The target is the energy transducer TonB from Hymenobacter, possibly just one domain of it. The binder, a nanobody, sits on a site made of a helix, strands and an adjoining loop.

Target sequence: MPVLQGGIVALRCLLYQNNQLGQPESGYPTGIVFVGFIIDTTGLVRDARILRGLHPALNTEALRLANLLNGRFMPARNNNRPVAVSFTLPVHFPALAPAGRKQQKRCASSFTANTR

Starting nanobody: QVQLQESGGGLVQAGGSLRLSCAASERISSRYSVGWFRQAPGREREFLAQITGDLGSMYYAESVKDRTTISRDNAKNTVYLEMNNLNADDTGIYFCAARRDGFNLDFDDFDYWGQGTQVTVSS

The two are predicted to dock like this:
Amino acid sequence: MPVLQGGIVALRCLLYQNNQLGQPESGYPTGIVFVGFIIDTTGLVRDARILRGLHPALNTEALRLANLLNGRFMPARNNNRPVAVSFTLPVHFPALAPAGRKQQKRCASSFTANTR
Amino acid sequence: QVQLQESGGGLVQAGGSLRLSCAASERISSRYSVGWFRQAPGREREFLAQITGDLGSMYYAESVKDRTTISRDNAKNTVYLEMNNLNADDTGIYFCAARRDGFNLDFDDFDYWGQGTQVTVSS
Repeated sequence: MPVLQGGIVALRCLLYQNNQLGQPESGYPTGIVFVGFIIDTTGLVRDARILRGLHPALNTEALRLANLLNGRFMPARNNNRPVAVSFTLPVHFPALAPAGRKQQKRCASSFTANTR
Repeated sequence: QVQLQESGGGLVQAGGSLRLSCAASERISSRYSVGWFRQAPGREREFLAQITGDLGSMYYAESVKDRTTISRDNAKNTVYLEMNNLNADDTGIYFCAARRDGFNLDFDDFDYWGQGTQVTVSS
């Protein structure tokens, strides 16, 4: 699986394109689900869990989205050494679209094949 | 260039809590990731926590994750660090730092630094 490149835009794109409950007309509550996980010293995602939920279906979707990030991180570094970090990911419902038409277009071409 | 000013340091009782503030000279939402670091006497400066500008994603060093909270008040251009259950090992100089917002896990790669605020934990 490719390491996440392109910084914040790539992460936002992955979340936006893959959020199956991210549409405004979903009928679920709006808000933010916070998912916590560890990025270990090898860059792998460990121990994904809901830190603050919103609705059972949205919580399940947020966990699925967080697990899609597995294998996409380089290890975190501090003092030129790999370190484990706890990461808190806010998952928005409805999903946050990337800003601008060009970024949305780039996002669609980069991540549409990863929805399975 | 963004300028950063820490406040809220001082003497704290063991078992107590601290809340540090990092006021920025310009808007930080969507522009900067802001992190907190500390340096104890005779030790390297260590990463504690970061909040990203656009998504508001939060990162915590494993050693402090269960007693530490980073947060941001966009209206005040201020980032906060709260830490509970303090002990003597938490004594040191606490710095806030900023960099251009992005998804960057290299915590040695921050560009703008505050002057630091001393926290001293006594029993």

Numbering is sequential along each chain rather than by an antibody scheme. All structures and effects on binding are computed, and none has been tested experimentally. Each candidate modifies the reference, the best design so far.

## Candidate 1

With leucine in place of both Ser57 (CDR2) and Phe103 (CDR3), the predicted call is enhanced binding. Leu57 keeps serine's contact with the target's Phe87 and adds Leu11. Leu103 gives up target Leu4, Phe73 and Phe87 but gains Ile8. Both leucines plausibly suit the nonpolar helix face, though their contributions cannot be separated. This becomes the reference.

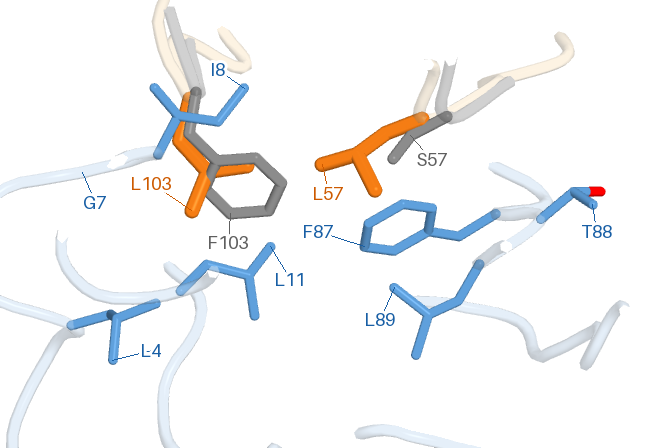
Leu57 and Leu103 near target Ile8, Leu11 and Phe87, with old side chains gray, new ones orange and target residues blue. Dashes in these pictures mark polar contacts in a single prediction; some don't hold up in repeat predictions, and the text doesn't count them.

## Candidate 2

After valine replaces Tyr59 (CDR2) and leucine replaces Phe107 (CDR3), the binder is predicted to hold on more tightly. Val59 touches the target's Val85 as well as Phe87. Leu107 retains the backbone hydrogen bond to target Arg77, while its packing moves from Ala76 and Val85 to Arg77 and Asn78. Smaller aliphatic groups may fit here better than rings. Both substitutions carry forward.

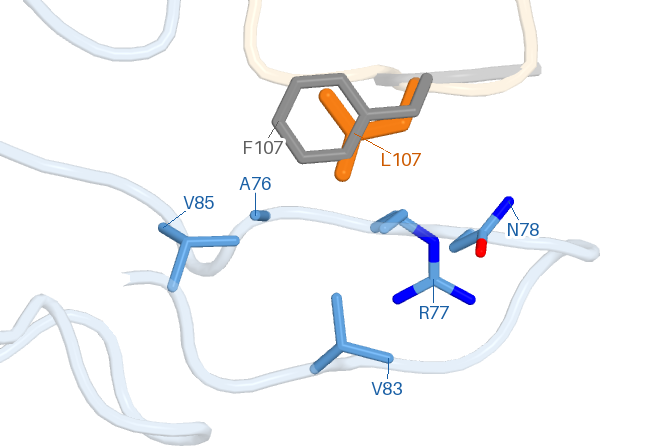
Leucine in place of Phe107, beside target Ala76, Arg77, Asn78 and Val85.

## Candidate 3

The candidate with lysine in place of Leu57 and arginine in place of Asp106 (CDR3) is modeled as a severely compromised binder. In the reference, Leu57 rests on target Phe87 and Leu89, and Asp106 grazes Arg77. The new complex cannot be placed reliably, so its contacts are unknown. A charge on the nonpolar patch, or repulsion from Arg77, could be responsible.

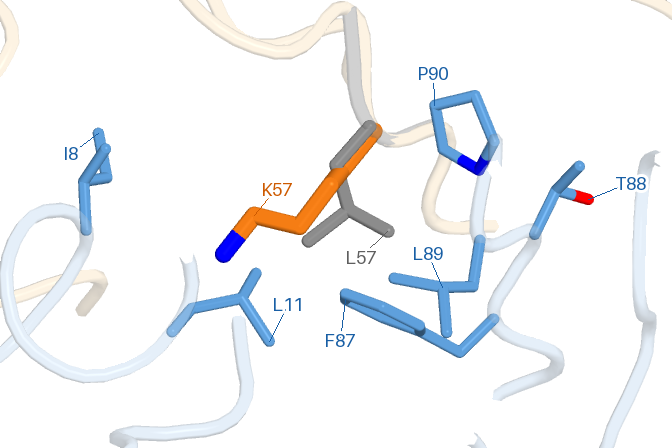
Lysine in place of Leu57, with target Leu11, Phe87 and Leu89.

## Candidate 4

With tyrosine in place of Asp54 (CDR2) and histidine in place of Asp108 (CDR3), predicted affinity falls. Tyr54 still touches the target's Arg12 but cannot form aspartate's salt bridge. His108 loses the hydrogen bonds to target Asn78, Asn79 and Asn80. Framework residues Glu44 and Arg45 also release that loop, suggesting a broader loss of polar anchoring.

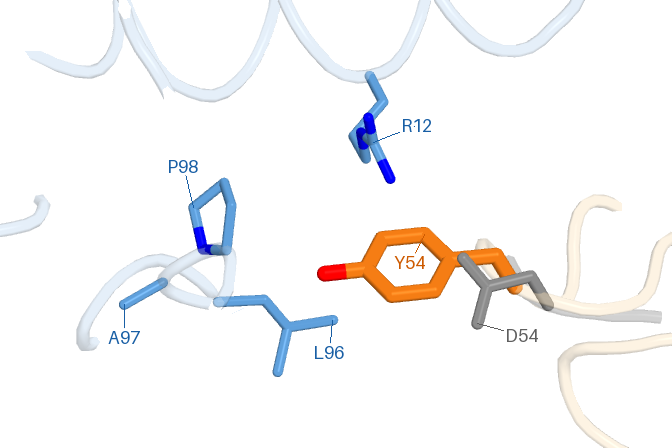
Tyrosine in place of Asp54, beside target Arg12 and Leu96.

## Candidate 5

When glycine replaces Leu55 (CDR2) and valine replaces Leu105 (CDR3), the modeled complex is much weaker. Leu55 covers the target's Ile8, Leu11 and Arg12, whereas glycine only brushes Pro90. Val105 keeps target Ala76 but loses Phe73, Phe87 and the backbone bond to Arg77. Both positions probably need more reach.

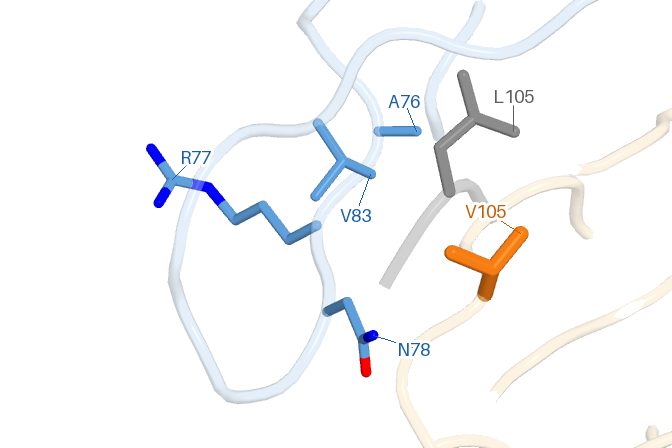
Valine in place of Leu105 near target Ala76 and Arg77, with the old binder overlaid on the new pose.

## Candidate 6

For tyrosine in place of Asp54 with aspartate in place of Leu105, the predicted call is sharply reduced binding. Tyr54 trades the salt bridge to target Arg12 for contact with Leu96 and a hydrogen bond to Ala97's backbone. Asp105 leaves leucine's hydrophobic site and touches only target Met1, consistent with the cost of burying a charge.

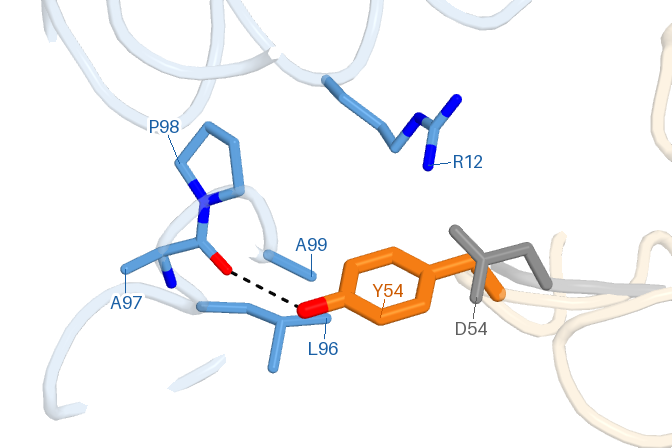
Tyrosine in place of Asp54, with target Arg12, Leu96 and Ala97.

## Candidate 7

After serine replaces both Leu57 and Leu107, the binder is expected to hold on more loosely. Ser57 keeps the target's Phe87 but loses Leu89. Ser107 makes no stable contact, and the backbone bonds from binder positions 105 and 107 to target Arg77 both disappear. The larger side chain may help hold CDR3 in position.

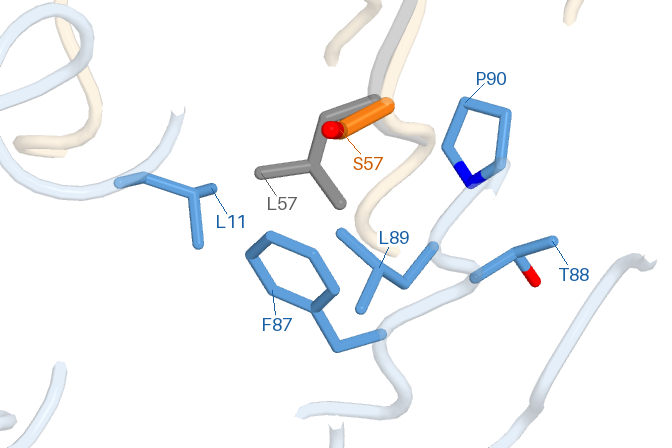
Serine in place of Leu57, near target Phe87 and Leu89.

## Candidate 8

Asparagine in place of Leu55 and isoleucine in place of Gly56 give a greatly compromised binder in the model. Asn55 leaves the target helix and merely skims Pro90. Ile56 reaches target Ile8 and Arg12, which glycine does not, but apparently cannot stand in for Leu55. Losing glycine's flexibility may also strain CDR2.

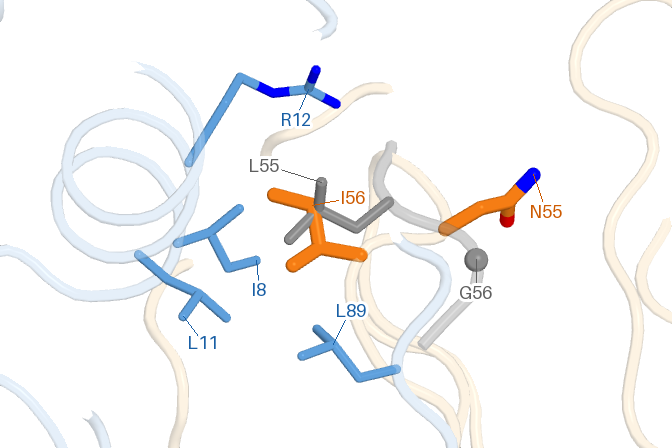
Asn55 and Ile56 in place of leucine and glycine, near target Ile8, Leu11 and Arg12.

## Candidate 9

With methionine in place of Leu57 and tyrosine in place of Val59, predicted affinity falls steeply. Met57 adds the target's Phe37 and Phe73 to its contacts, but Tyr59 loses Val85. The binder's Glu44 and Arg45 again detach from the target loop, so the bulkier pair may shift the whole nanobody.

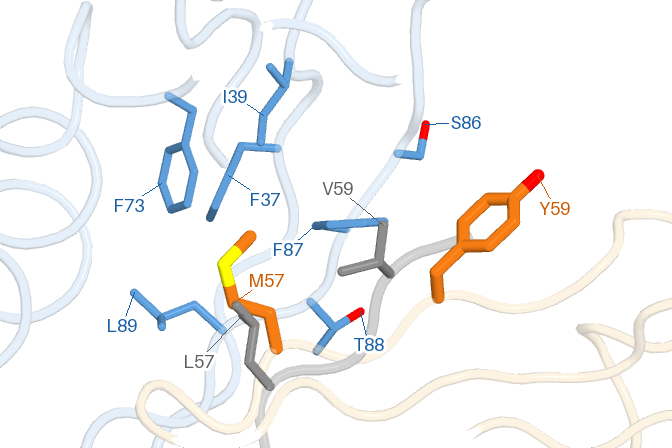
Met57 and Tyr59 in place of leucine and valine, near target Phe37, Phe73 and Phe87.

## Candidate 10

When isoleucine replaces Arg31 (CDR1) and methionine replaces Leu57, the computed complex is weaker. Neither residue at 31 engages the target consistently. Met57 keeps target Phe87 and Leu89 and adds Leu11. These contacts do not explain the decline.

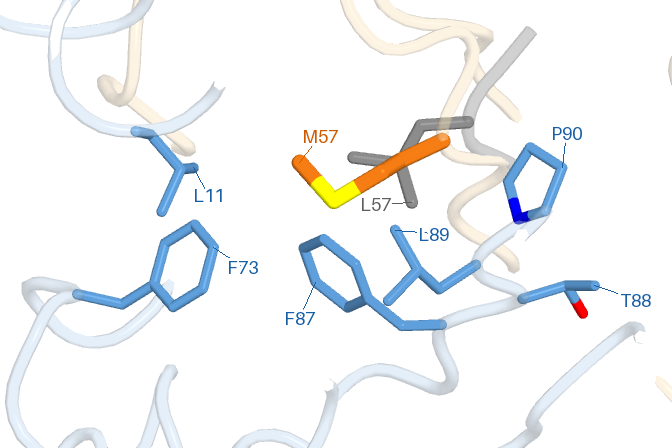
Methionine in place of Leu57, near target Leu11, Phe87 and Leu89.

## Candidate 11

Methionine in place of Leu103, with glutamine in place of Asp108, is predicted to reduce binding. In the reference, Leu103 spans the target's Gly7, Ile8, Leu11, Phe73 and Phe87, while Met103 meets only Gly6. Gln108 loses aspartate's hydrogen bonds to the target's asparagine loop, and binder Glu44 and Arg45 let go too. A short carboxylate seems better matched to that loop.

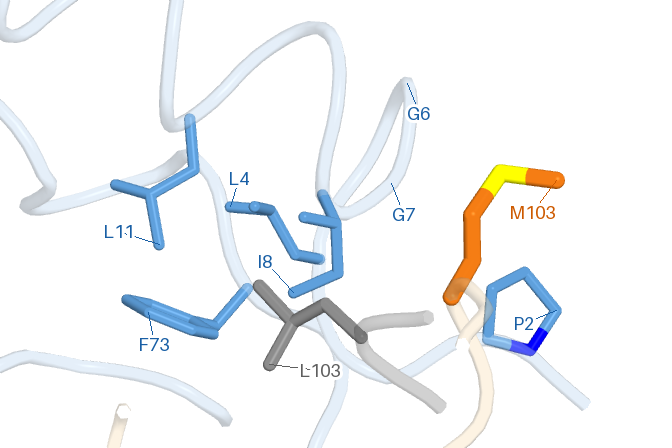
Methionine in place of Leu103, near target Gly6, Ile8 and Leu11.

## Candidate 12

After phenylalanine replaces Leu57 and proline replaces Leu105, the predicted hold is far looser. Phe57 adds the target's Ile8, Leu11 and Pro90. Pro105 keeps the backbone bond to target Arg77 but exchanges Phe73, Ala76 and Phe87 for Met74. Lost packing at 105 or crowding at 57 may outweigh the additions.

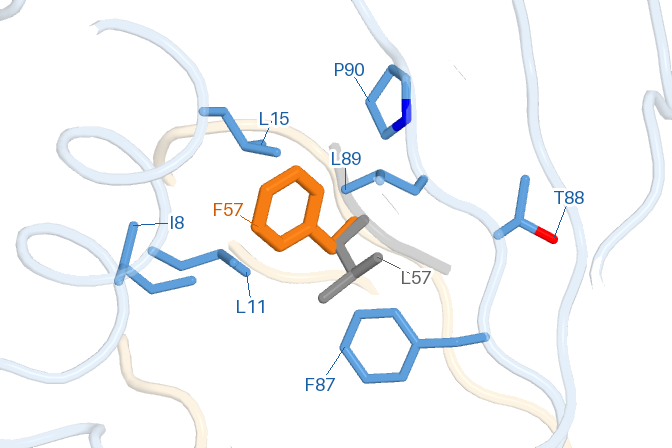
Phenylalanine in place of Leu57, among target Ile8, Leu11, Phe87 and Pro90.

## Candidate 13

Tyrosine in place of Leu57 and histidine in place of Val59 yield what is modeled as a badly compromised binder. Tyr57 spreads onto target Ile8, Leu11 and Pro90, while His59 loses Val85. The binder's Leu55, Met58 and Leu105 each shed a hydrophobic contact, suggesting that the rings displace their neighbors.

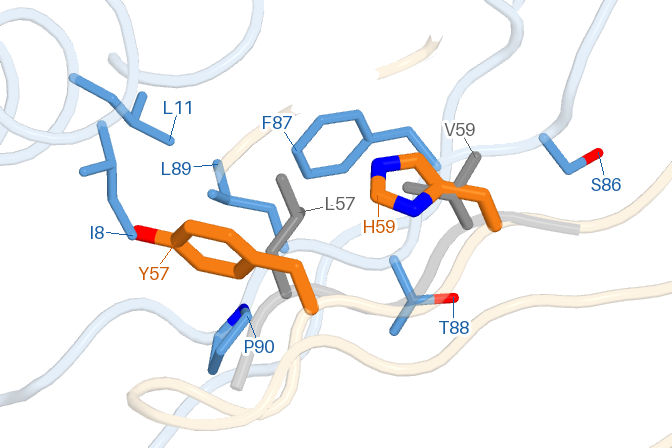
Tyr57 and His59 in place of leucine and valine, near target Leu11, Phe87 and Pro90.

## Candidate 14

With glycine in place of Val59 and methionine in place of Leu107, expected affinity drops sharply. Gly59 scarcely reaches the target's Val85 and Phe87, probably leaving a gap. Met107 loses leucine's hold on target Arg77 and Asn78, and several framework bonds to that loop vanish.

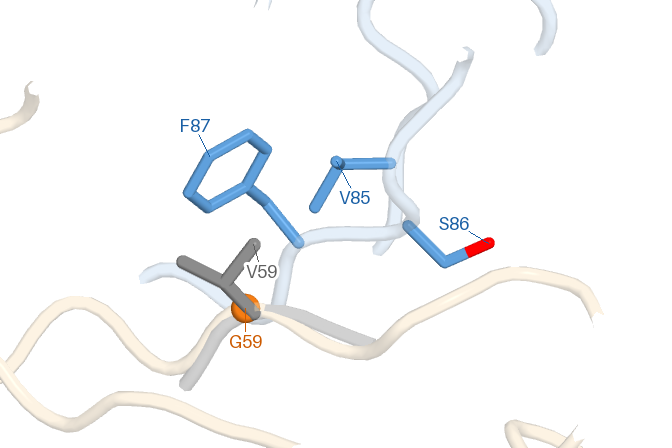
Glycine in place of Val59, over target Val85, Ser86 and Phe87.

## Candidate 15

When phenylalanine replaces Leu103 and threonine replaces Leu107, the predicted complex is weaker. Phe103 gains the target's Leu4 but loses Gly7 and Leu11. Thr107 has no lasting contact, and binder Phe47 and Asp108 lose hydrogen bonds to target Asn78. Like serine and methionine, threonine seems unable to seat position 107 against the loop.

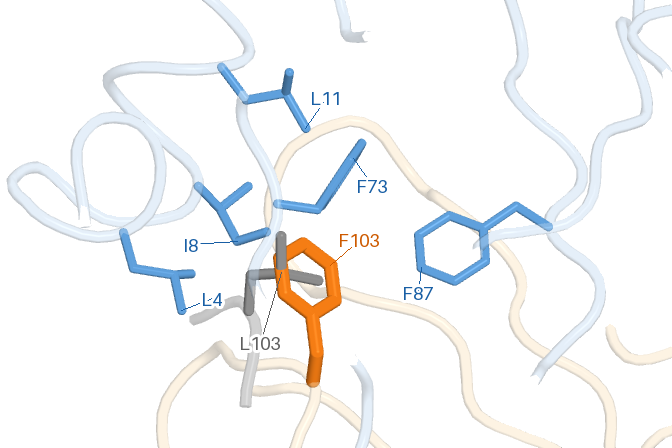
Phenylalanine in place of Leu103 near target Leu4, Ile8 and Phe73, with the old binder overlaid on the new pose.

## Candidate 16

For isoleucine in place of Val59 and asparagine in place of Asp106, the predicted call is enhanced binding. Ile59 keeps the target's Val85 and Phe87, and its extra carbon may fill the space better. Asn106, like aspartate, only grazes target Arg77. Elsewhere, Leu55 gains target Leu15 and Leu107 swaps target Asn78 for Ala76, though Asp108 loses its bond to target Asn80. Both substitutions are kept, with neither isolated as the cause.

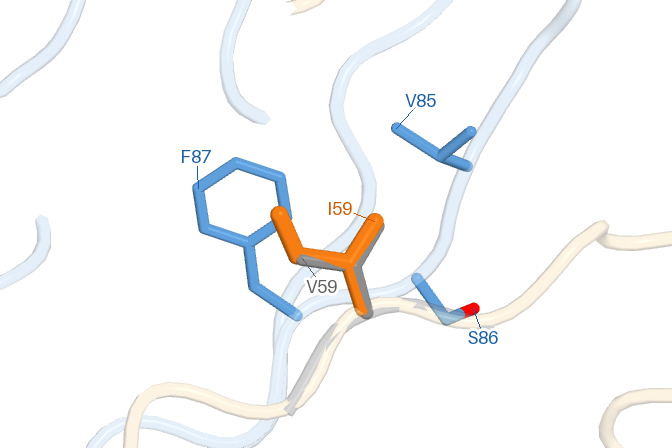
Isoleucine in place of Val59, over target Val85 and Phe87.

## The final design

Candidate 16 is the best overall, with a confidently modeled interface and predicted binding far better than at the start. Its substitutions are Leu57, Ile59, Leu103, Asn106 and Leu107.

Final sequence: QVQLQESGGGLVQAGGSLRLSCAASERISSRYSVGWFRQAPGREREFLAQITGDLGLMIYAESVKDRTTISRDNAKNTVYLEMNNLNADDTGIYFCAARRDGLNLNLDDFDYWGQGTQVTVSS

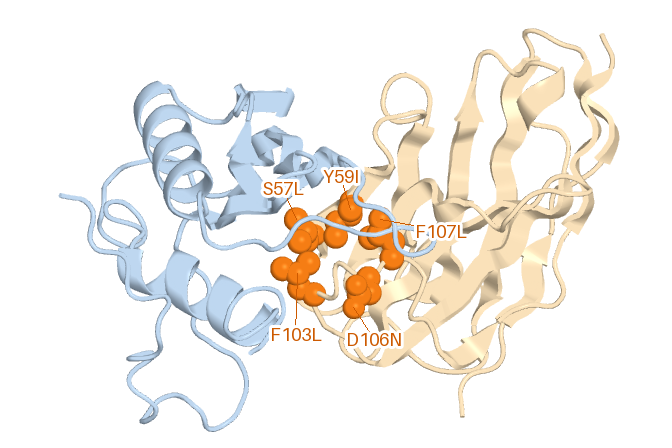
The final complex, with the target pale blue, the binder pale orange and side chains that differ from the start as orange spheres.

## What the target wants

The predictions favor medium-sized aliphatic side chains, although every substitution was assessed as part of a pair. Binder Leu55 and Leu103 cover the target helix around Ile8. Leu57, Ile59 and Leu105 surround target Phe87, and Leu107 lies against Ala76 and Arg77.

Polar contacts hold the edges. The favored designs keep binder Asp54 paired with target Arg12, Glu44 with Arg81, and Asp108 with Asn78 and Asn79. They also keep backbone bonds from binder Met58 and Tyr60 to target Thr88 and Ser86, and from Leu105 and Leu107 to target Arg77.

The models argue against rings at binder positions 57 and 59, against tiny, polar or charged residues at the aliphatic positions, and against replacing Asp54 or Asp108. Extra contacts from one bulky side chain are no guarantee of tighter predicted binding.